# Reading the interface of a minibinder, one variant at a time

The target is a bacterial ADP-ribose pyrophosphatase.

Target sequence: MNRPKVGIGVIIQNDNNEILIGKRKGSHSPFYSIPGGHLENGETFEEAAIKEVYEETGLKIKNPKVICVTNNLRTYIKENKHYVSINLFTNDYEGKLEVKEVDKCESWEWHSLTKIPKPHFDASEFAIHCFIKNQFYISGQK

Starting minibinder sequence: MSSFDGFIGSRAFLAWQMENQLRRIFREYLRARAEGKLTPEVARQFAERFAKAREYYLEKLAQ

Structure prediction before any mutation:
Amino acid sequence: MNRPKVGIGVIIQNDNNEILIGKRKGSHSPFYSIPGGHLENGETFEEAAIKEVYEETGLKIKNPKVICVTNNLRTYIKENKHYVSINLFTNDYEGKLEVKEVDKCESWEWHSLTKIPKPHFDASEFAIHCFIKNQFYISGQK
Amino acid sequence: MSSFDGFIGSRAFLAWQMENQLRRIFREYLRARAEGKLTPEVARQFAERFAKAREYYLEKLAQ
């Protein structure tokens, strides 16, 4: 029986109130998204967020907080992949930004919340939308 | 309103964001000092970043 999986999304904000967004390669090309991944067995949401951000970007984030839960129904309709995402936020980080997964990501760049690049993955856009709207939960749309 | 609704952008969340940013700037300052990279100009730049960040969040908290 095929059931939804749990995803992790991470919104990282810099001194200029921009957030970190990557331009994807391979199966997700040319879509933009925030860093993230799958929740693995035995991980807390914070552990998964810290791990995924480091593995993808080289940044060591600190004290990420869960800020919203998203039921990604549009991704299910479009790609037959259903994720419930736990989305975290932090503006506390160290290290030098780099593309660590060169076969999966072309670049990591800081973007203004008013100029989110397109095309953007629906799940990532939904997390950003909840963040902008100050809402922990907005019902998923098909 | 539940304790979750409006949390992002709340006064508590803004204060936490300000603390995080000020802490990060201060940590970078301490690193620059420890590495012998703290020229008068670099020190001035850190002071400006700190003041700008603090002013930004205090203005938002006053709204």

All structures and effects on binding described here are computed, not measured, and may be mistaken.

## 1. Positions 21, 23 and 24

Changing the binder's Q to Y at position 21, R to H at position 23 and R to L at position 24 gives a large predicted loss. In the starting design, these first-helix residues face acidic groups: Q21 rests against target D15, R23 forms a salt bridge with target D92, and R24 pairs with D15. The variant cannot be placed reliably on the target. Losing positive charge is a plausible cause, though no single substitution can be blamed.

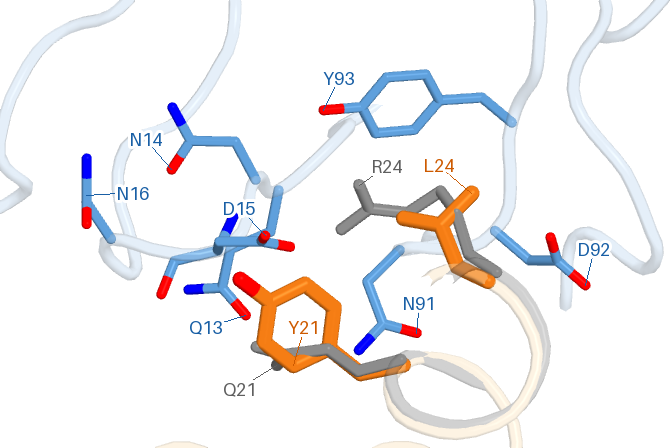
R to L at position 24 and Q to Y at position 21, overlaid on the earlier pose, with old side chains gray, new ones orange and target residues, including D15, D92 and Y93, blue. In every panel, a dashed line is a polar contact in that particular model; some don't hold up in repeat predictions, and the text doesn't count them.

## 2. Position 27

With R to V at position 27, the variant underperforms the starting design in silico. The arginine lies against target K62 and forms salt bridges with target D92 and E94. Valine makes no lasting contact, probably because it is short and has no charge to offer these carboxylates.

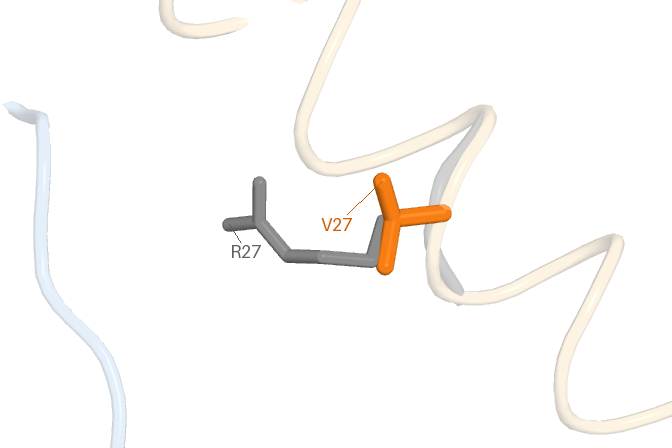
R to V at position 27, with the old binder overlaid on the new pose and no target residue near enough to draw.

## 3. Position 4

Substituting F to H at position 4 leaves predicted binding about the same. In the binder's opening loop, F4 leans on target F136. Histidine gives up that contact, and the backbone hydrogen bond between binder G6 and target N134 also goes, suggesting that neither contributes much. The substitution is not kept.

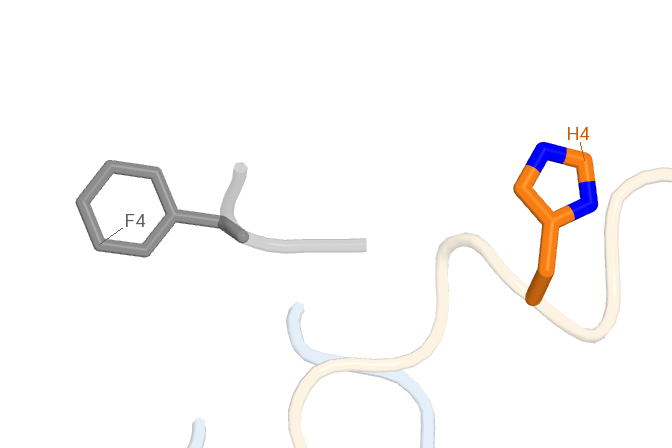
F to H at position 4, with the old binder overlaid on the new pose and no target residue in drawing range.

## 4. Positions 8, 9 and 49

Together, I to V at position 8, G to R at position 9 and R to N at position 49 underperform the starting design by a wide margin in silico. Valine keeps the isoleucine's contacts with target I67, F131 and N134, and the new arginine settles against N134. On the binder's second helix, however, N49 cannot replace the salt bridge from R49 to target D15. That may explain the loss, although hydrogen bonds elsewhere also disappear.

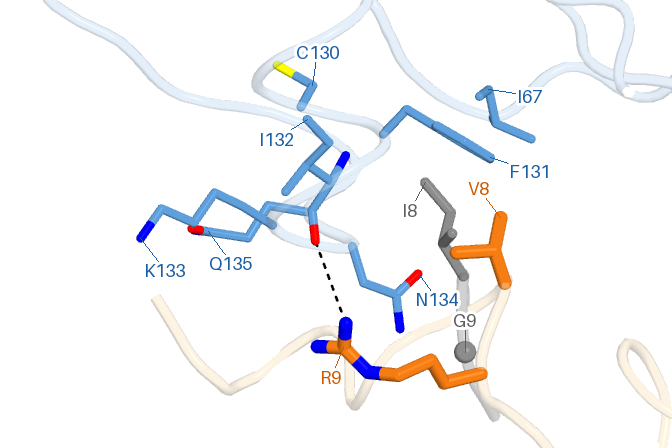
I to V at position 8 and G to R at position 9, beside target I67, F131 and N134.

## 5. Position 1

M to Q at position 1 is neutral in silico. Neither side chain engages the target steadily from this end of the binder, and the starting design remains the best design so far.

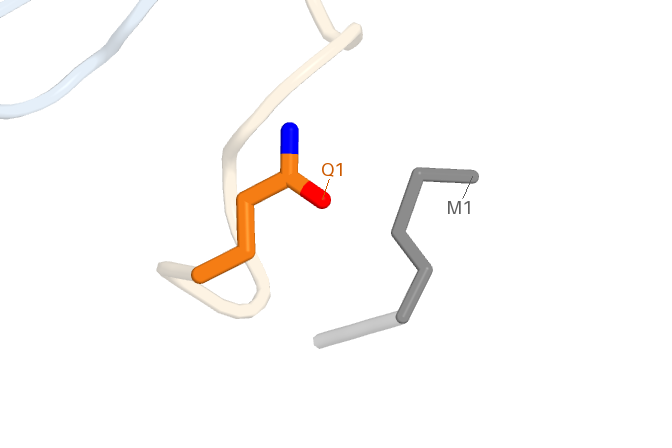
M to Q at position 1, with the old binder overlaid on the new pose and no target residue close enough to show.

## 6. Positions 24, 30 and 31

A variant combining R to M at position 24, L to E at position 30 and R to Q at position 31 outperforms the starting design in silico. Methionine gives up the arginine's salt bridge to target D15 and hydrogen bond to the target N91 backbone, and lies against target D92 and Y93. Binder E30 and Q31 make no stable contact.

Nearby, binder Q21 gains a hydrogen bond to the backbone of target N14, binder I25 meets target D15, and binder K52 bonds to target N16, while hydrogen bonds to target Q13 and N17 disappear. A flexible, nonpolar methionine may let the helices seat differently, but the credit belongs to the combination. All three substitutions are carried forward.

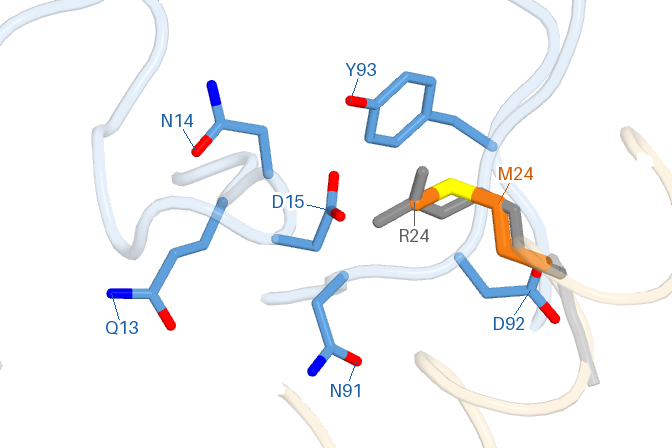
R to M at position 24, near target D15, N91, D92 and Y93.

## 7. Position 24

M to N at position 24 brings a large predicted loss against the new best design so far. Where methionine covers target D92 and Y93, the shorter, polar asparagine only grazes Y93. Hydrogen bonds from binder R27, K52 and Y57 vanish too. This site appears to need enough reach to lie against the target's tyrosine.

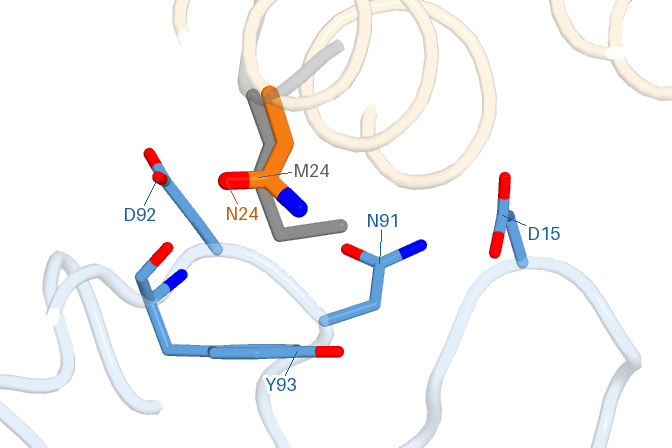
M to N at position 24, with target D15, N91, D92 and Y93.

## 8. Position 57

The variant with Y to N at position 57 strongly underperforms in silico. In the best design so far, this second-helix tyrosine hydrogen bonds to target N91. Asparagine can form hydrogen bonds too, but may be too short here, or may leave a gap in the binder. The modelled complex is too uncertain to tell.

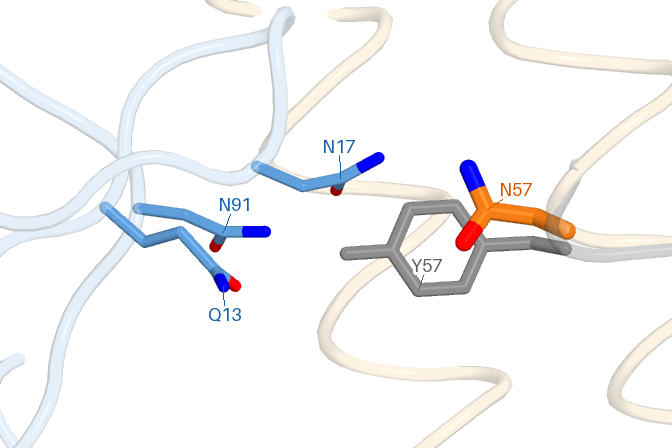
Y to N at position 57, overlaid on the earlier pose near target Q13, N17 and N91.

## 9. Position 20

Changing N to R at position 20 causes a large predicted loss. The asparagine sits against target N91 and D92 and hydrogen bonds to N91, whereas the variant finds no dependable binding position. Although arginine might seem a good partner for that aspartate, it is possibly too bulky for the space.

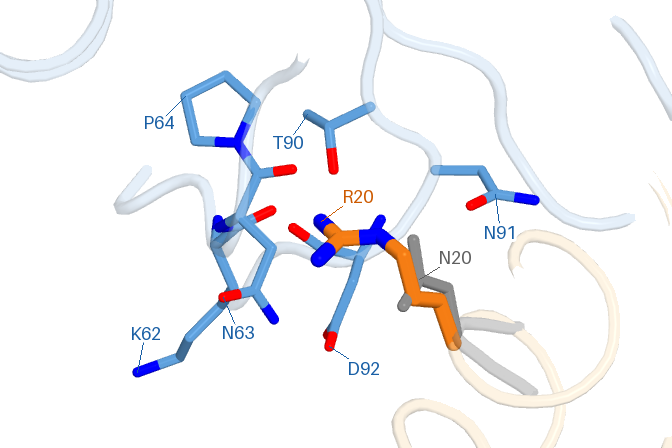
N to R at position 20, overlaid on the earlier pose near target N63, N91 and D92.

## 10. Position 27

R to N at position 27 markedly underperforms in silico. The arginine pairs with target D92 and E94 and hydrogen bonds to the target Y93 backbone; with asparagine, the binder's placement becomes uncertain. Since valine also loses here, length and positive charge seem to matter more than polarity alone.

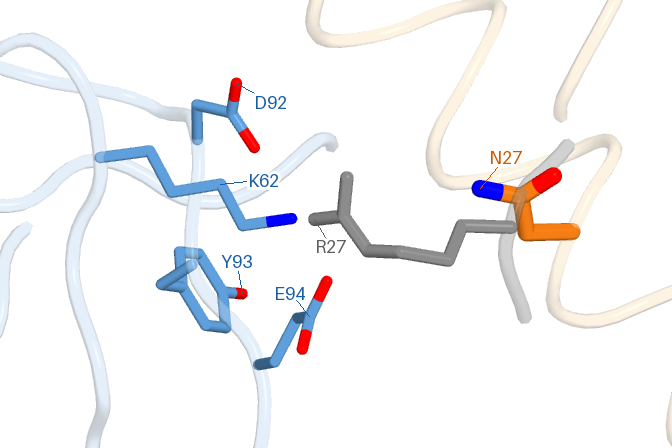
R to N at position 27, with target K62, D92, Y93 and E94.

## 11. Positions 7, 16 and 24

F to G at position 7, W to F at position 16 and M to R at position 24 add up to a predicted loss. Glycine drops the contact with target F136. The smaller ring at position 16 keeps target K65 and meets N63, but leaves F89. Arginine recovers its salt bridge to target D15, while binder Q21 and I25 lose contacts with target N14 and D15, respectively. Reduced aromatic packing may contribute, but the effects cannot be separated.

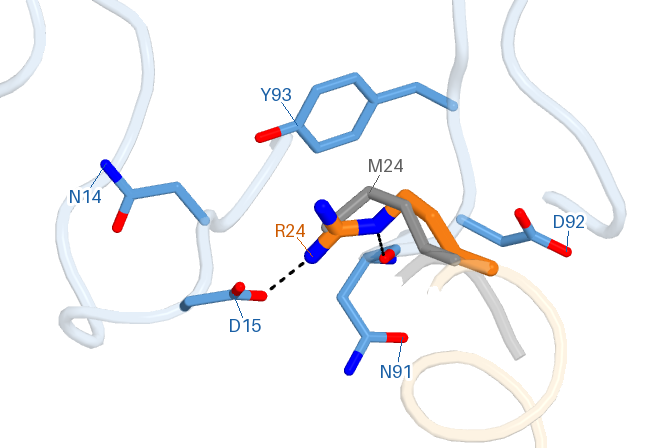
M to R at position 24, near target D15, N91, D92 and Y93.

## 12. Positions 21, 24 and 25

With Q to V at position 21, M to R at position 24 and I to L at position 25, predicted binding hardly changes. Binder V21 and L25 still touch target D15, although valine cannot make the glutamine's hydrogen bond to target N14. Arginine again pairs with target D15 and bonds to Y93 and the N91 backbone. Position 24 therefore seems to accept arginine with these neighbours. The methionine design stays the best so far.

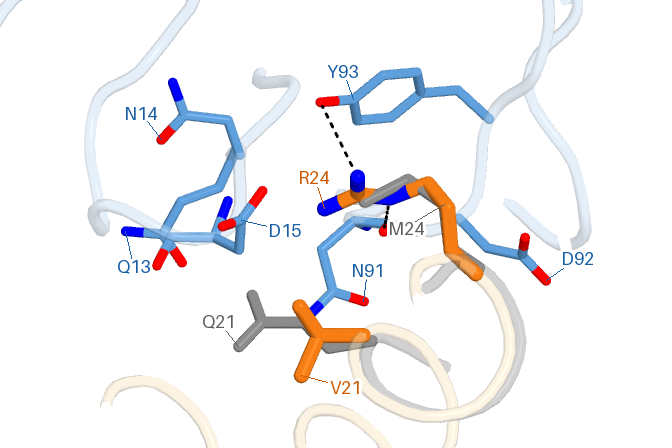
M to R at position 24 and Q to V at position 21, near target N14, D15, N91 and Y93.

## 13. Position 13

F to A at position 13 produces a large predicted loss. The phenylalanine rests on a hydrophobic patch formed by I67 and F89 on the target's strands. Alanine's methyl group presumably cannot cover that patch, and no well-defined complex emerges.

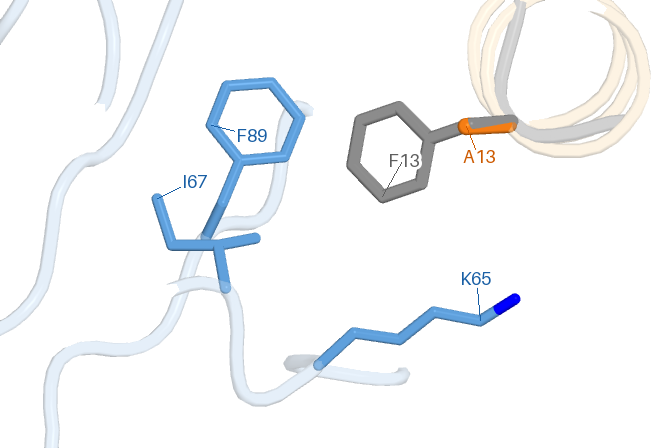
F to A at position 13, overlaid on the earlier pose beside target K65, I67 and F89.

## 14. Positions 8, 24 and 56

This variant carries I to L at position 8, M to Y at position 24 and Y to S at position 56, and it heavily underperforms in silico. Beforehand, binder I8 nestles among target I67, F131 and N134, binder M24 covers target D92 and Y93, and binder Y56 touches target N17. Reshaping all these sites may spoil the fit, but there is no trustworthy pose to show which matters.

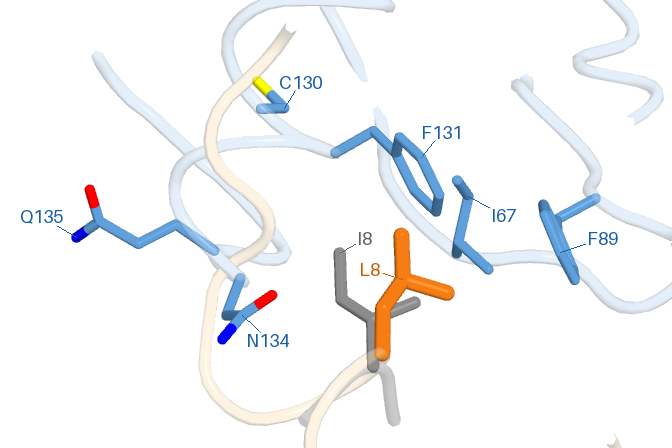
I to L at position 8, overlaid on the earlier pose near target I67, F131 and N134.

## 15. Position 13

For F to L at position 13, the predicted loss is large. Leucine is hydrophobic, yet the variant has no reliable placement on the target. Taken with alanine, this suggests that target I67 and F89 call for the size or flat face of a ring.

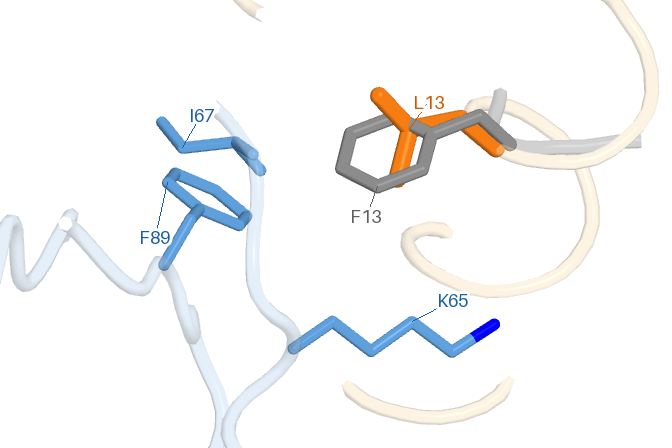
F to L at position 13, overlaid on the earlier pose beside target K65, I67 and F89.

## 16. Positions 13, 21 and 25

Combining F to L at position 13, Q to I at position 21 and I to T at position 25 yields a steep predicted loss. The substitutions remove the ring facing target I67 and F89 and alter the side chains facing target N14 and D15, leaving the pose unresolved. Leucine at position 13 is costly by itself, so this says little about the other substitutions.

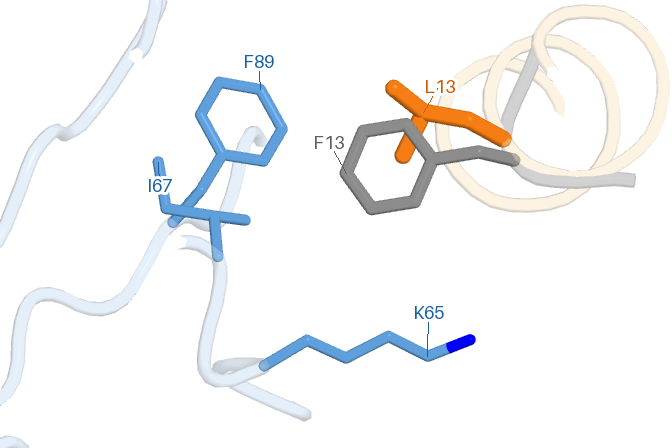
F to L at position 13 in this variant, overlaid on the earlier pose with target K65, I67 and F89.

## 17. Positions 4, 23 and 25

F to Y at position 4, R to T at position 23 and I to F at position 25 together underperform severely in silico. The original residues meet target F136, D92 and D15, respectively; the new contacts cannot be assigned with confidence. Threonine lacks the charge for the D92 salt bridge, and phenylalanine may crowd D15, but both explanations are tentative.

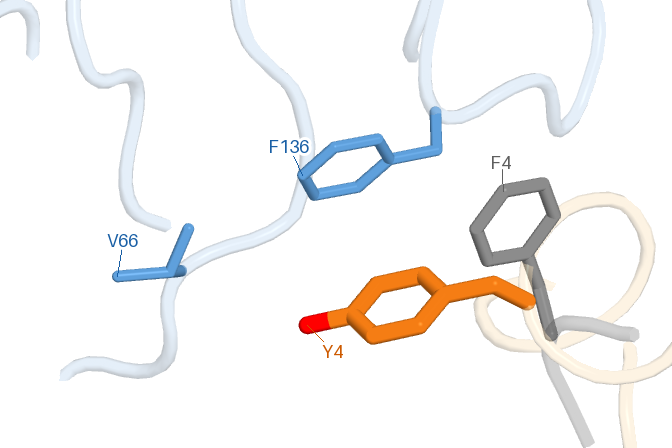
F to Y at position 4, overlaid on the earlier pose near target V66 and F136.

## 18. Position 16

W to Y at position 16 roughly matches the best design so far in silico. Tyrosine preserves the tryptophan's packing against target K65 and F89 and adds hydrogen bonds to the backbones of target N63 and F89. These may compensate for its smaller ring. The extra contacts bring no clear advantage, and tryptophan stays.

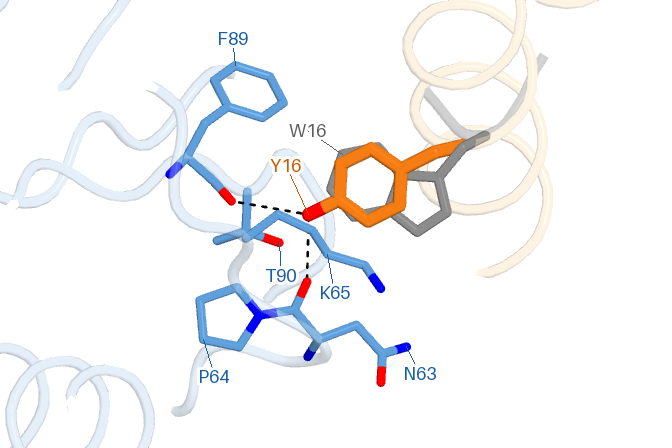
W to Y at position 16, with target N63, K65 and F89.

## 19. Position 20

With N to G at position 20, the variant outperforms the best design so far in silico. Glycine gives up the hydrogen bond to target N91 and only brushes N91 and D92. Elsewhere, the binder's Q21 backbone bonds to target N91, binder D5 forms a salt bridge with target K65, and binder F13 shifts from target F89 to K65. Binder F4 leaves target F136.

Removing the side chain may let the helix settle more comfortably, despite glycine's usual cost in helices. A tight space would also fit the loss with arginine. The substitution is kept.

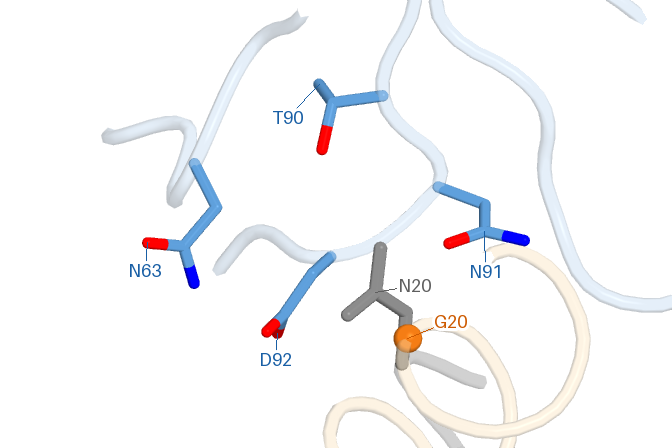
N to G at position 20, near target N63, T90, N91 and D92.

## What the predictions favor

The best design overall is variant 19, a large predicted gain over the start. It carries N to G at position 20, R to M at position 24, L to E at position 30 and R to Q at position 31.

Final sequence: MSSFDGFIGSRAFLAWQMEGQLRMIFREYEQARAEGKLTPEVARQFAERFAKAREYYLEKLAQ

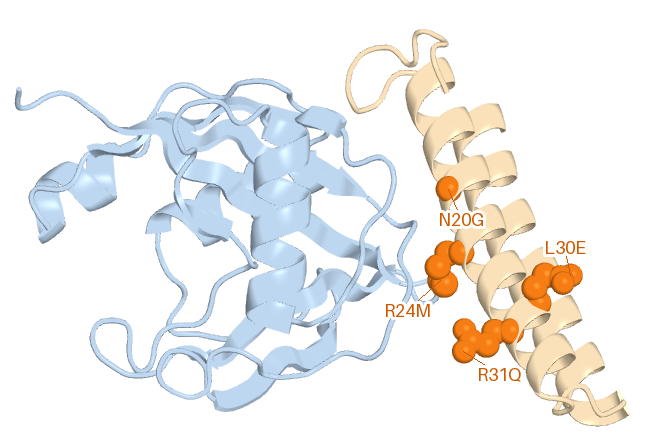
The whole final complex, with the target pale blue, the binder pale orange and side chains that differ from the start as orange spheres.

The predictions favor a binder that covers the target's hydrophobic surface around I67, F89 and F131. Binder position 13 prefers phenylalanine to leucine or alanine, and position 16 accepts tryptophan or tyrosine. Binder I8 extends this packing, though its contribution is never isolated.

Toward the target's acidic loops, they favor long, positive side chains. The clearest case is binder R27, facing target D92 and E94. Binder R23 and R49 pair with target D92 and D15, and variants lacking either fare poorly, though always with other substitutions present.

Between these regions, fit appears to matter most. Glycine is favored at binder position 20, and position 24 suits a long, flexible side chain against target Y93: methionine, or arginine with suitable neighbours. Tyrosine is preferred to asparagine at position 57, although its bond to target N91 is not among the final contacts. Binder positions 1 and 4 tolerate the single substitutions tried.

The predictions argue against shrinking binder F13, M24 or Y57, adding bulk at position 20, or replacing R27 with a short, neutral side chain.